Student: How does a binder grip a surface that mixes many carboxylates with a few basic and aromatic side chains, when burying any charge means stripping away its water? That is the problem at this site on an ASCH domain-containing protein from Microterricola.

The target sequence is: MSFPTVDGLRTMELGHPGSSRTFLNDCVLNGTKRATAGLLSEYVDEGEPWEHVGERMVLVDDDTQPLGTIEITRVEETTFAEVTWEFAAAEGEGYADLAEWRSTHVEFWARSGDTVTDDTPVLCIYFDLISRGGVLHPAG

The starting minibinder, 65 residues long, is: LPGFRQSSQERLDDLVYLYERDPERADEYIAAARAILASFEERGNPPGLERVRRRVEEIEREFSR

The two are predicted to dock like this:
């Protein structure tokens, strides 16, 4: 694993530190954000395996403190052009349409030097929040 | 805003964004960039190492002004 783990699980570090991450984390915690996207090239560059169905990951804040546990429910490789509205809406971030989703993601990835085109491979990852707080056990 | 588990390049770009808005914390951001590079070296130098190294060197140069 290339990034911090919590209790042996990979972490989910959403967005930018600060208010952006707080907003995105809140979307996961309130149930509206059920999906996220990644560039396959970034998995290669990081030396990191794809997420897999049934994998549990820990949602963290800026200090790597656990906020909750999510479970991956669906993993789909596609191209940037073929990302669906179903996926974009599942991100739960308030996109009005696919055009807004596309422009936001082009800008986000361009900042890190990733040029995205219609053919760029994208990993679409769906998940559910299965618990809140720092305890990973089911309620008990 | 896009939600994603951050890549190392995206984390480095966040430091540039933060520096542009608060350059007085440059030393803190440089230290964070160096930690990201050190993590790559600890992981056995994944394929993205050279891009990360170049980006960290640019950060060190630019933020030290």
């Amino acid at each position: 694993m290339s990034f911090p783990t919590v209790d042996g699980l990979r972490t989910m570090e959403l967005g930018h530190p600060g208010s952006s991450r707080t907003f995105l984390n809140d979307c996961v915690l309130n149930g509206t954000k059920r999906a996220t996207a990644g560039l396959l090239s970034e998995y290669v560059d990081e030396g990191e395996p794809w997420e897999h169905v049934g994998e549990r990951m820990v949602l963290v804040d800026d200090d790597t403190q656990p906020l909750g546990t999510i479970e991956i429910t669906r993993v789909e490789e596609t191209t940037f052009a073929e990302v669906t509205w179903e996926f974009a809406a599942a991100e739960g971030e308030g996109y009005a349409d696919l055009a807004e989703w596309r422009s936001t993601h082009v800008e986000f990835w361009a900042r890190s030097g990733d040029t995205v085109t219609d053919d760029t491979p994208v990993l679409c990852i769906y998940f559910d929040l299965i618990s809140r707080g720092g305890v990973l056990h089911p309620a008990g | 805003l896009p939600g994603f588990r951050q890549s190392s390049q995206e984390r480095l770009d966040d430091l540039v964004y933060l520096y542009e808005r608060d350059p007085e914390r440059a030393d803190e951001y440089i230290a964070a960039a160096r930690a990201i590079l050190a993590s790559f070296e600890e992981r056995g130098n994944p394929p993205g190492l050279e891009r990360v190294r170049r980006r960290v060197e640019e950060i060190e140069r630019e933020f030290s002004r």

Tutor: A buried polar group needs a partner to replace that water, so look at what each side chain faces. All the structures and binding outcomes here are computational estimates, and none has been measured.

Student: Binder Leu1 rests against target Ser20. Would changing leucine 1 to serine improve the design?

Tutor: No, it is predicted to be a lateral move, so the parent sequence stays. The Ser1 backbone hydrogen-bonds to target Thr36, Glu91 and Glu93, but binder Asp14 loses its bond to target His16. The changes may offset each other.

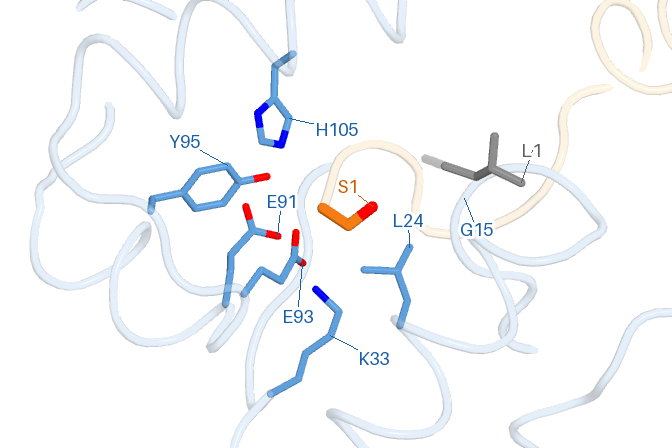
Leucine 1 to serine near target Leu24, Glu91 and Glu93, with the old binder laid onto the new pose, the old side chain gray, the new one orange and target residues blue. Dashes in these pictures mark polar contacts in a single prediction; the description keeps to bonds found in a majority of the models.

Student: In the binder's first helix, Glu10 touches target Phe108 and lies near target Glu42. Does glutamate 10 to histidine make a better or worse binder?

Tutor: A better one, by prediction, and it becomes the parent sequence. His10 keeps the Phe108 contact and hydrogen-bonds to Glu42, probably turning a repulsion between acids into an attraction.

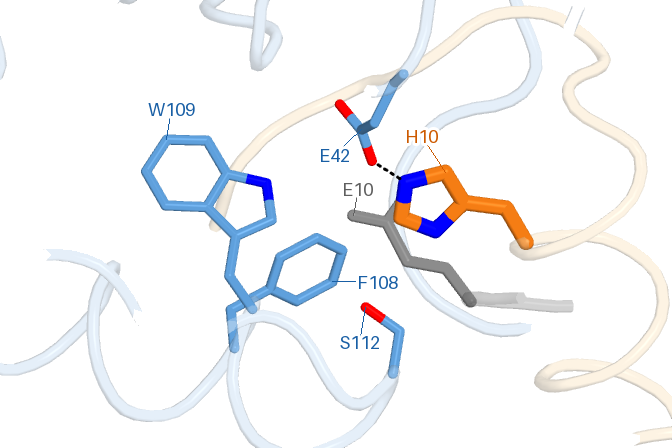
Glutamate 10 to histidine, with target Glu42, Phe108, Trp109 and Ser112.

Student: Binder Gly3 bonds through its backbone to target Thr36, and binder Asp13 touches target Ser112. Is glycine 3 to aspartate with aspartate 13 to arginine favourable?

Tutor: No, it is computed to be unfavourable. Asp3 pairs with target Lys33 and Arg13 with target Asp114, but the binder shifts, and Asp3 sits near target Glu91 and Glu93. That repulsion may outweigh the salt bridges, though either substitution could be responsible.

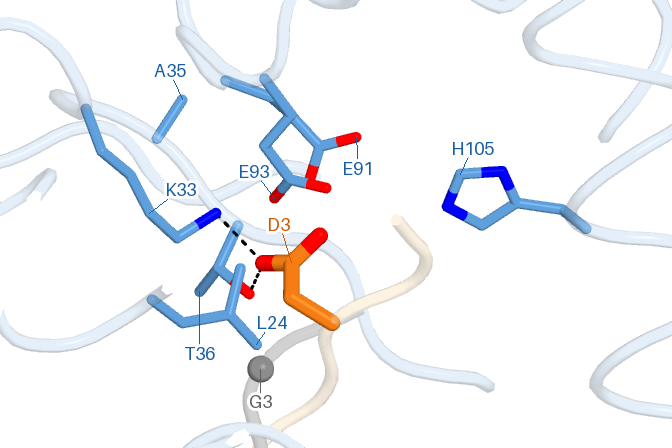
Glycine 3 to aspartate, among target Lys33, Thr36, Glu91 and Glu93.

Student: Binder Asp14 pairs with target Arg21, beside target Pro17 and Glu13, while Ala35 in the binder's second helix touches target Met1. Would aspartate 14 to glutamine with alanine 35 to valine be an improvement?

Tutor: No, a predicted setback. Both new side chains only graze the target, and binder Tyr17 loses contact with target His16 and Pro17. Giving up the salt bridge without a replacement may contribute.

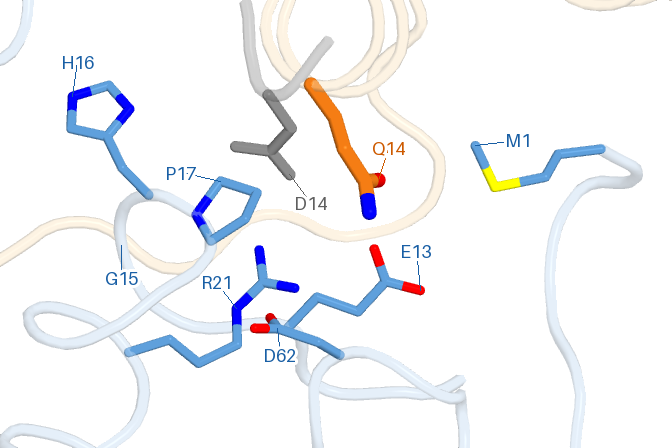
Aspartate 14 to glutamine, with target Glu13, His16, Pro17 and Arg21.

Student: Binder Tyr17 lies against target His16 and Pro17, and binder Glu20 brushes target Arg111. Is the mutant with tyrosine 17 to asparagine and glutamate 20 to tyrosine better or worse?

Tutor: Neither; modelled binding stays comparable, and the parent sequence is kept. Asn17 only skims Arg111, and Tyr20 finds no lasting partner. New hydrogen bonds, including one from binder His10 to target Ser112, may compensate.

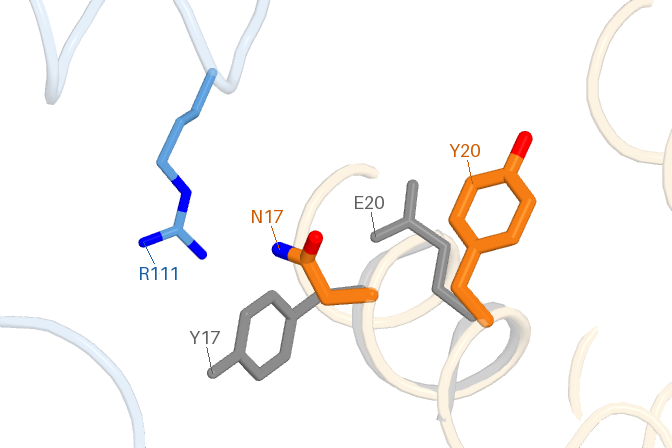
Tyrosine 17 to asparagine and glutamate 20 to tyrosine, with target Arg111 and the old binder laid onto the new pose.

Student: Binder Leu1 now touches target Leu24 and Phe108 and bonds through its backbone to target Glu93 and Tyr95. Binder Asp14 still sits near target Arg21 and Glu13. Is leucine 1 to serine with aspartate 14 to serine favourable?

Tutor: Yes, strongly so in the prediction, and both join the parent sequence. Ser1 makes only faint contacts, while Ser14 hydrogen-bonds to target His16 and takes a negative charge away from Glu13. Since Ser1 alone is neutral in the starting design, Ser14 is the likelier cause, though they may act together.

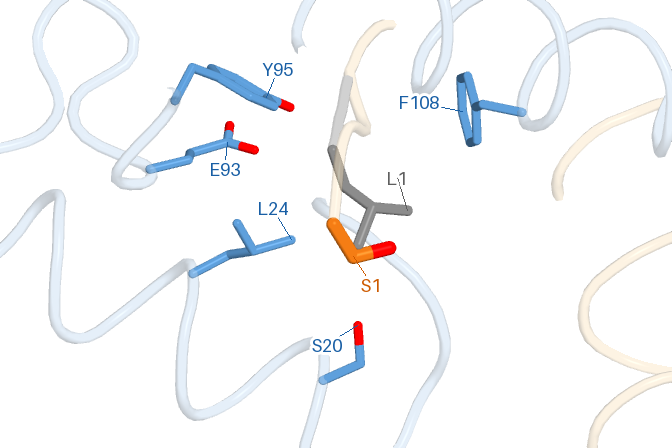
Leucine 1 to serine, with target Ser20, Leu24, Glu93, Tyr95 and Phe108.

Student: In the binder's opening loop, Arg5 contacts target Tyr43 and Glu48, near target Arg10. Binder Leu18 touches target Pro17. Would arginine 5 to aspartate with leucine 18 to glutamate improve things?

Tutor: No, the predicted setback is large. The mutant cannot be placed reliably on the target, so there are no contacts to interpret. Adding acids against an acid-rich surface is a plausible cause.

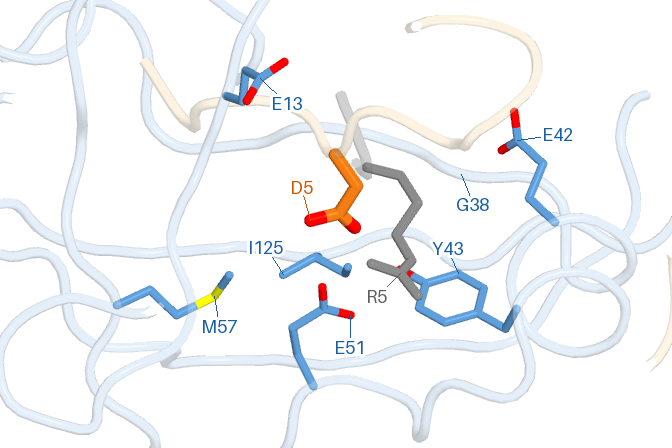
Arginine 5 to aspartate, laid onto the earlier design's pose, with target Glu13, Glu42, Tyr43 and Glu51.

Student: Starting from those same Arg5 contacts, does arginine 5 to asparagine alone give a better or worse binder?

Tutor: A far worse one, as modelled. Asn5 makes a backbone bond with target Glu13, but the binder shifts and its His10 loses the bond to target Glu42. Arginine's reach and positive charge probably matter more than any repulsion from target Arg10.

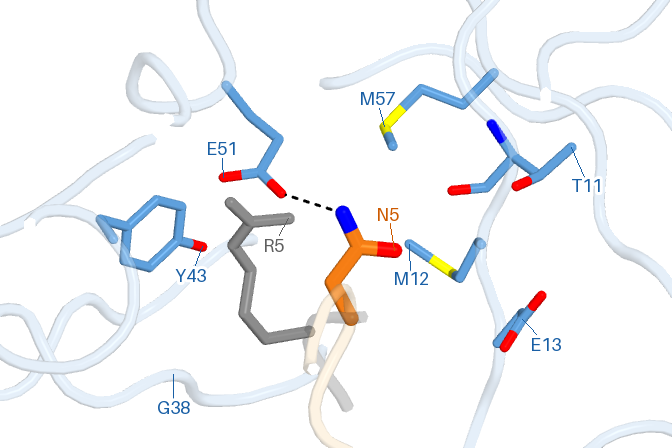
Arginine 5 to asparagine, with target Met12, Glu13, Tyr43 and Glu51.

Student: Binder Tyr17 now leans on target His16. Is tyrosine 17 to alanine favourable?

Tutor: No, it is predicted to be strongly unfavourable. Ala17 loses His16, and binder Pro2 and His10 also lose contacts. The ring may steady the interface, but the earlier Asn17 mutant does without it. That mutant has a different parent sequence and a second substitution, so the need may depend on context.

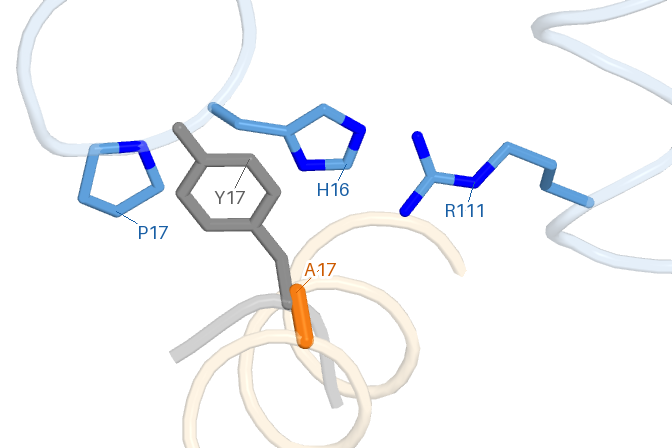
Tyrosine 17 to alanine, with target His16, Pro17 and Arg111.

Student: Binder Ser8 bonds to target Glu46 through backbone and hydroxyl, and binder His10 bonds to target Glu42 and Ser112. Would serine 8 to threonine with histidine 10 to phenylalanine be an improvement?

Tutor: No, a large computed setback, with no dependable placement on the target. Phenylalanine cannot supply histidine's side-chain hydrogen bonds, and branched threonine may fit poorly at the start of the helix. Their effects cannot be separated.

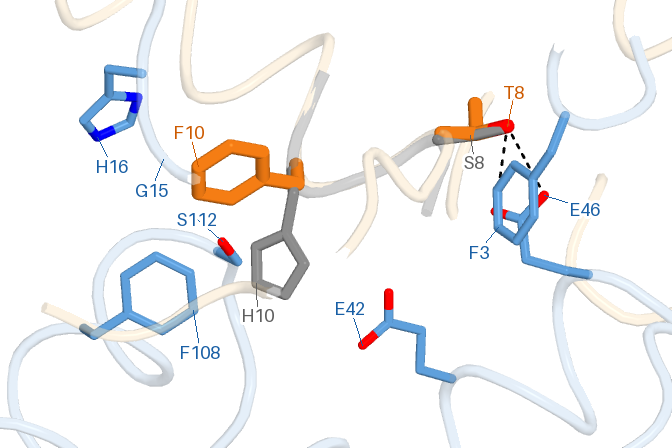
Serine 8 to threonine and histidine 10 to phenylalanine, with target Glu42, Glu46, Phe108 and Ser112.

Student: In the binder's third helix, Arg51 pairs with target Asp45 and Asp114 and bonds to the target backbone at Ser112 and Gly113. Is arginine 51 to histidine better or worse?

Tutor: Worse, according to the prediction. His51 only grazes Ser112 and Gly113. Being shorter and mostly uncharged, it presumably cannot bridge the aspartates.

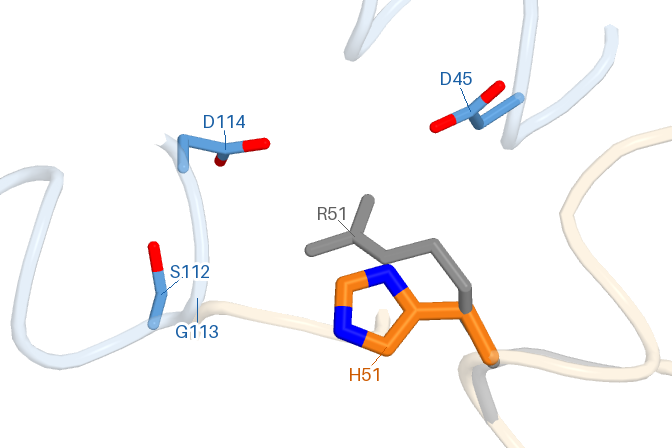
Arginine 51 to histidine, with target Asp45, Ser112, Gly113 and Asp114.

Student: Binder His10 bonds to target Glu42 and Ser112, and binder Ser14 to target His16. Is histidine 10 to glutamine with serine 14 to aspartate favourable?

Tutor: No, predicted binding is far worse. Gln10 still touches target Phe108 but loses histidine's hydrogen bonds. Asp14 keeps the His16 bond, so any cost there more likely comes from its charge. Both substitutions may contribute.

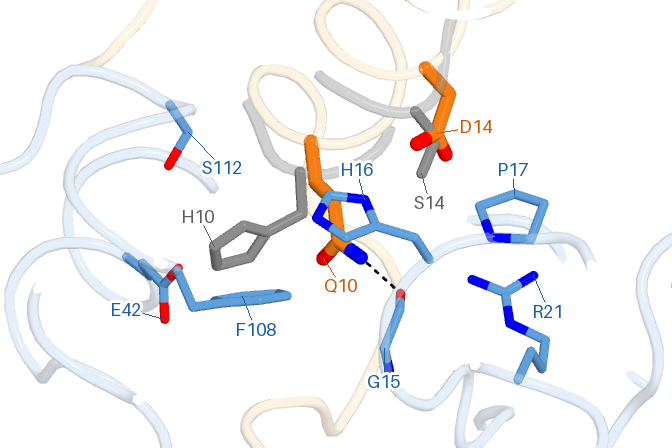
Histidine 10 to glutamine and serine 14 to aspartate, with target His16, Pro17, Glu42 and Phe108.

Student: Binder Ser1 lightly touches the target around Ser20 and Glu93, while binder Ser8 holds target Glu46. Would serine 1 to proline with serine 8 to valine improve on the parent sequence?

Tutor: No, a major setback is expected. Pro1 remains loosely engaged. Val8 keeps the backbone bond to Glu46 but has no hydroxyl, and binder Arg43 loses its salt bridge to that same glutamate. Disruption of this network is a likely cause, although proline may share the blame.

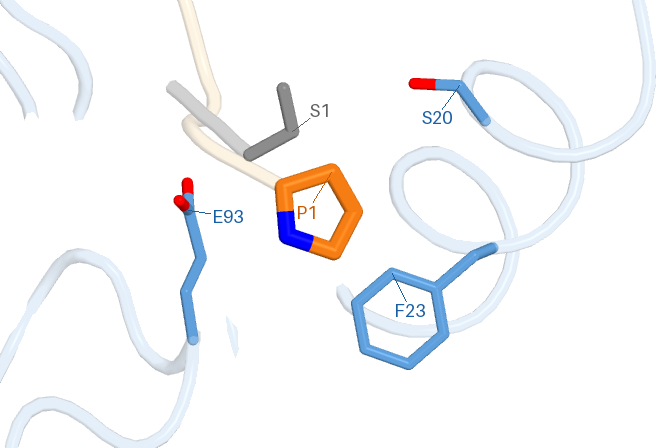
Serine 1 to proline, with target Ser20, Phe23 and Glu93.

Student: Binder Phe4 only brushes target Leu14, Thr36, Ala37 and Phe108, and binder Phe40 rests on target Glu46. Is phenylalanine 4 to tyrosine with phenylalanine 40 to methionine better or worse?

Tutor: Neither; the prediction is comparable, and the parent sequence stays. Tyr4 settles against target Met12 and Met57 and hydrogen-bonds to target Glu51, while Met40 hardly reaches Glu46. A gain and a loss may cancel.

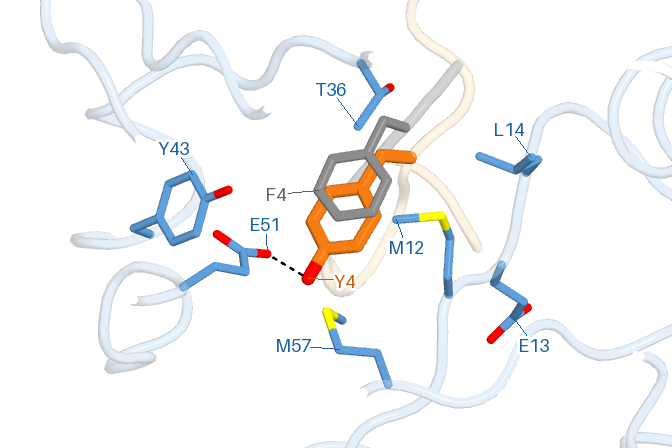
Phenylalanine 4 to tyrosine, with target Met12, Thr36, Glu51 and Met57.

Student: Pro47, in a binder loop, sits against target Val44 and Asp45, and binder Arg55 bonds to the backbone of target Arg111. Is proline 47 to asparagine with arginine 55 to asparagine favourable?

Tutor: No, it is modelled as highly unfavourable. Asn47 hydrogen-bonds to Asp45, but Asn55 has no stable contact, and binder His10 parts from target Glu42. Losing proline's rigidity, arginine's reach or both could explain it.

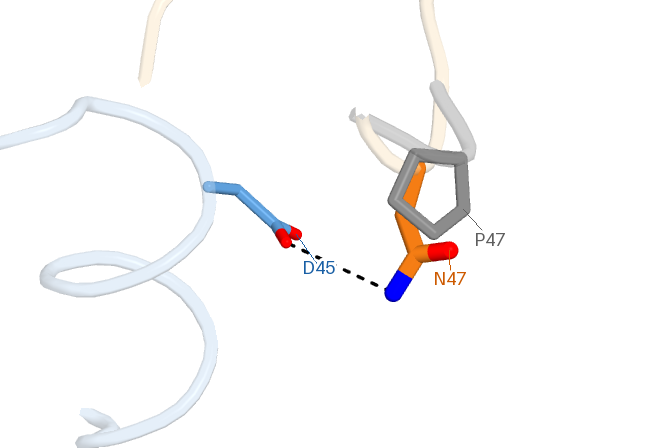
Proline 47 to asparagine beside target Asp45, with the old binder laid onto the new pose.

Student: Binder Arg11 pairs with target Glu13 and touches target Phe3 and Pro4. The binder's own Glu42 touches target Met1. Would arginine 11 to lysine with glutamate 42 to lysine help?

Tutor: No, it is a lateral change in the prediction and is not kept. Lys42 has no steady partner, but Lys11 preserves the Glu13 salt bridge, suggesting that charge matters more than packing there.

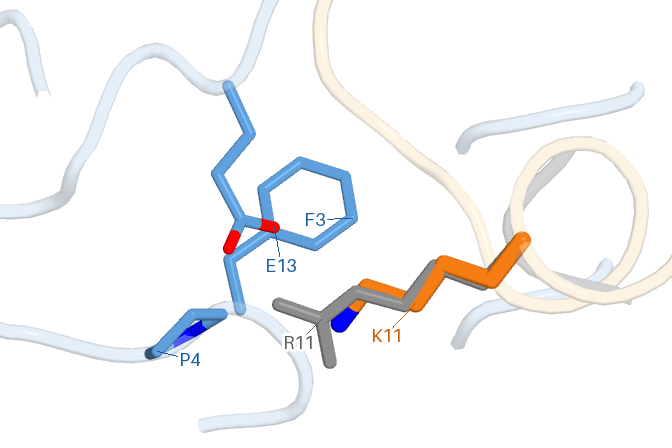
Arginine 11 to lysine, with target Phe3, Pro4 and Glu13.

Student: Binder Pro2 nestles against target Thr104, His105 and Phe108. Does proline 2 to alanine make a better or worse binder?

Tutor: Neither; computed binding is similar, so proline stays. Ala2 keeps the Phe108 contact and gains a backbone bond with target Gly15, perhaps making up for the lost packing.

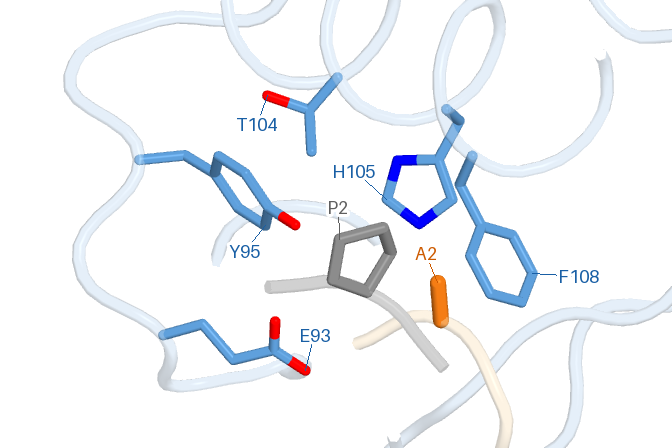
Proline 2 to alanine, with target Thr104, His105 and Phe108.

Student: Binder Phe4 still sits loosely near target Thr36 and Phe108, and binder Gln9 grazes target Ser112. Is phenylalanine 4 to threonine with glutamine 9 to leucine favourable?

Tutor: Yes, it is predicted to be favourable, and both are kept. Thr4 contacts Phe108 and makes a backbone bond with target Gly15, while Leu9 only skims target Asp45 and Ser112. Binder Gly3 gains a bond to target Lys33, and binder Arg5 one to the backbone of target Thr11. A smaller residue 4 may let the loop seat better, though leucine could also help by favouring the helix.

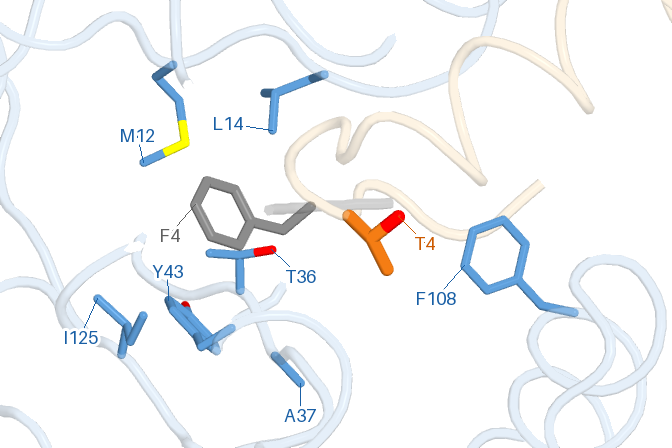
Phenylalanine 4 to threonine, with target Leu14, Thr36, Ala37 and Phe108.

Student: Which design is best overall?

Tutor: That mutant, which carries Ser1, Thr4, Leu9, His10 and Ser14. It is predicted to bind far better than the start, with a confidently modelled interface.

Its sequence is: SPGTRQSSLHRLDSLVYLYERDPERADEYIAAARAILASFEERGNPPGLERVRRRVEEIEREFSR

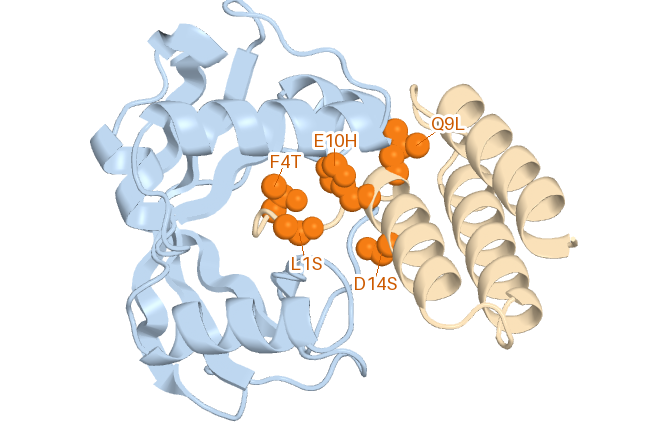
The whole final complex, with the target pale blue, the binder pale orange and side chains that differ from the start as orange spheres.

Student: What does this target want from a binder?

Tutor: The predictions favour positive charges and hydrogen-bond donors facing its acids. The clearest cases are binder Arg5, reaching target Glu51; binder Arg51, bridging target Asp45 and Asp114; and binder His10, bonding to target Glu42 beside target Phe108. Paired substitutions give less certain support to binder Ser8 at target Glu46, a small neutral Ser14 at target His16, and the combination of binder Thr4 and Leu9.

They also favour keeping binder Tyr17, and Pro47 together with Arg55. Binder position 2 tolerates alanine, and position 11 appears to accept lysine. They argue against shortening the arginines at 5 and 51, against an acid at 10 and, more tentatively, against acids at 3, 5 and 14 or branched side chains at 8. A new salt bridge or hydrogen bond is not enough to raise predicted affinity, so weigh each one against the contacts it displaces.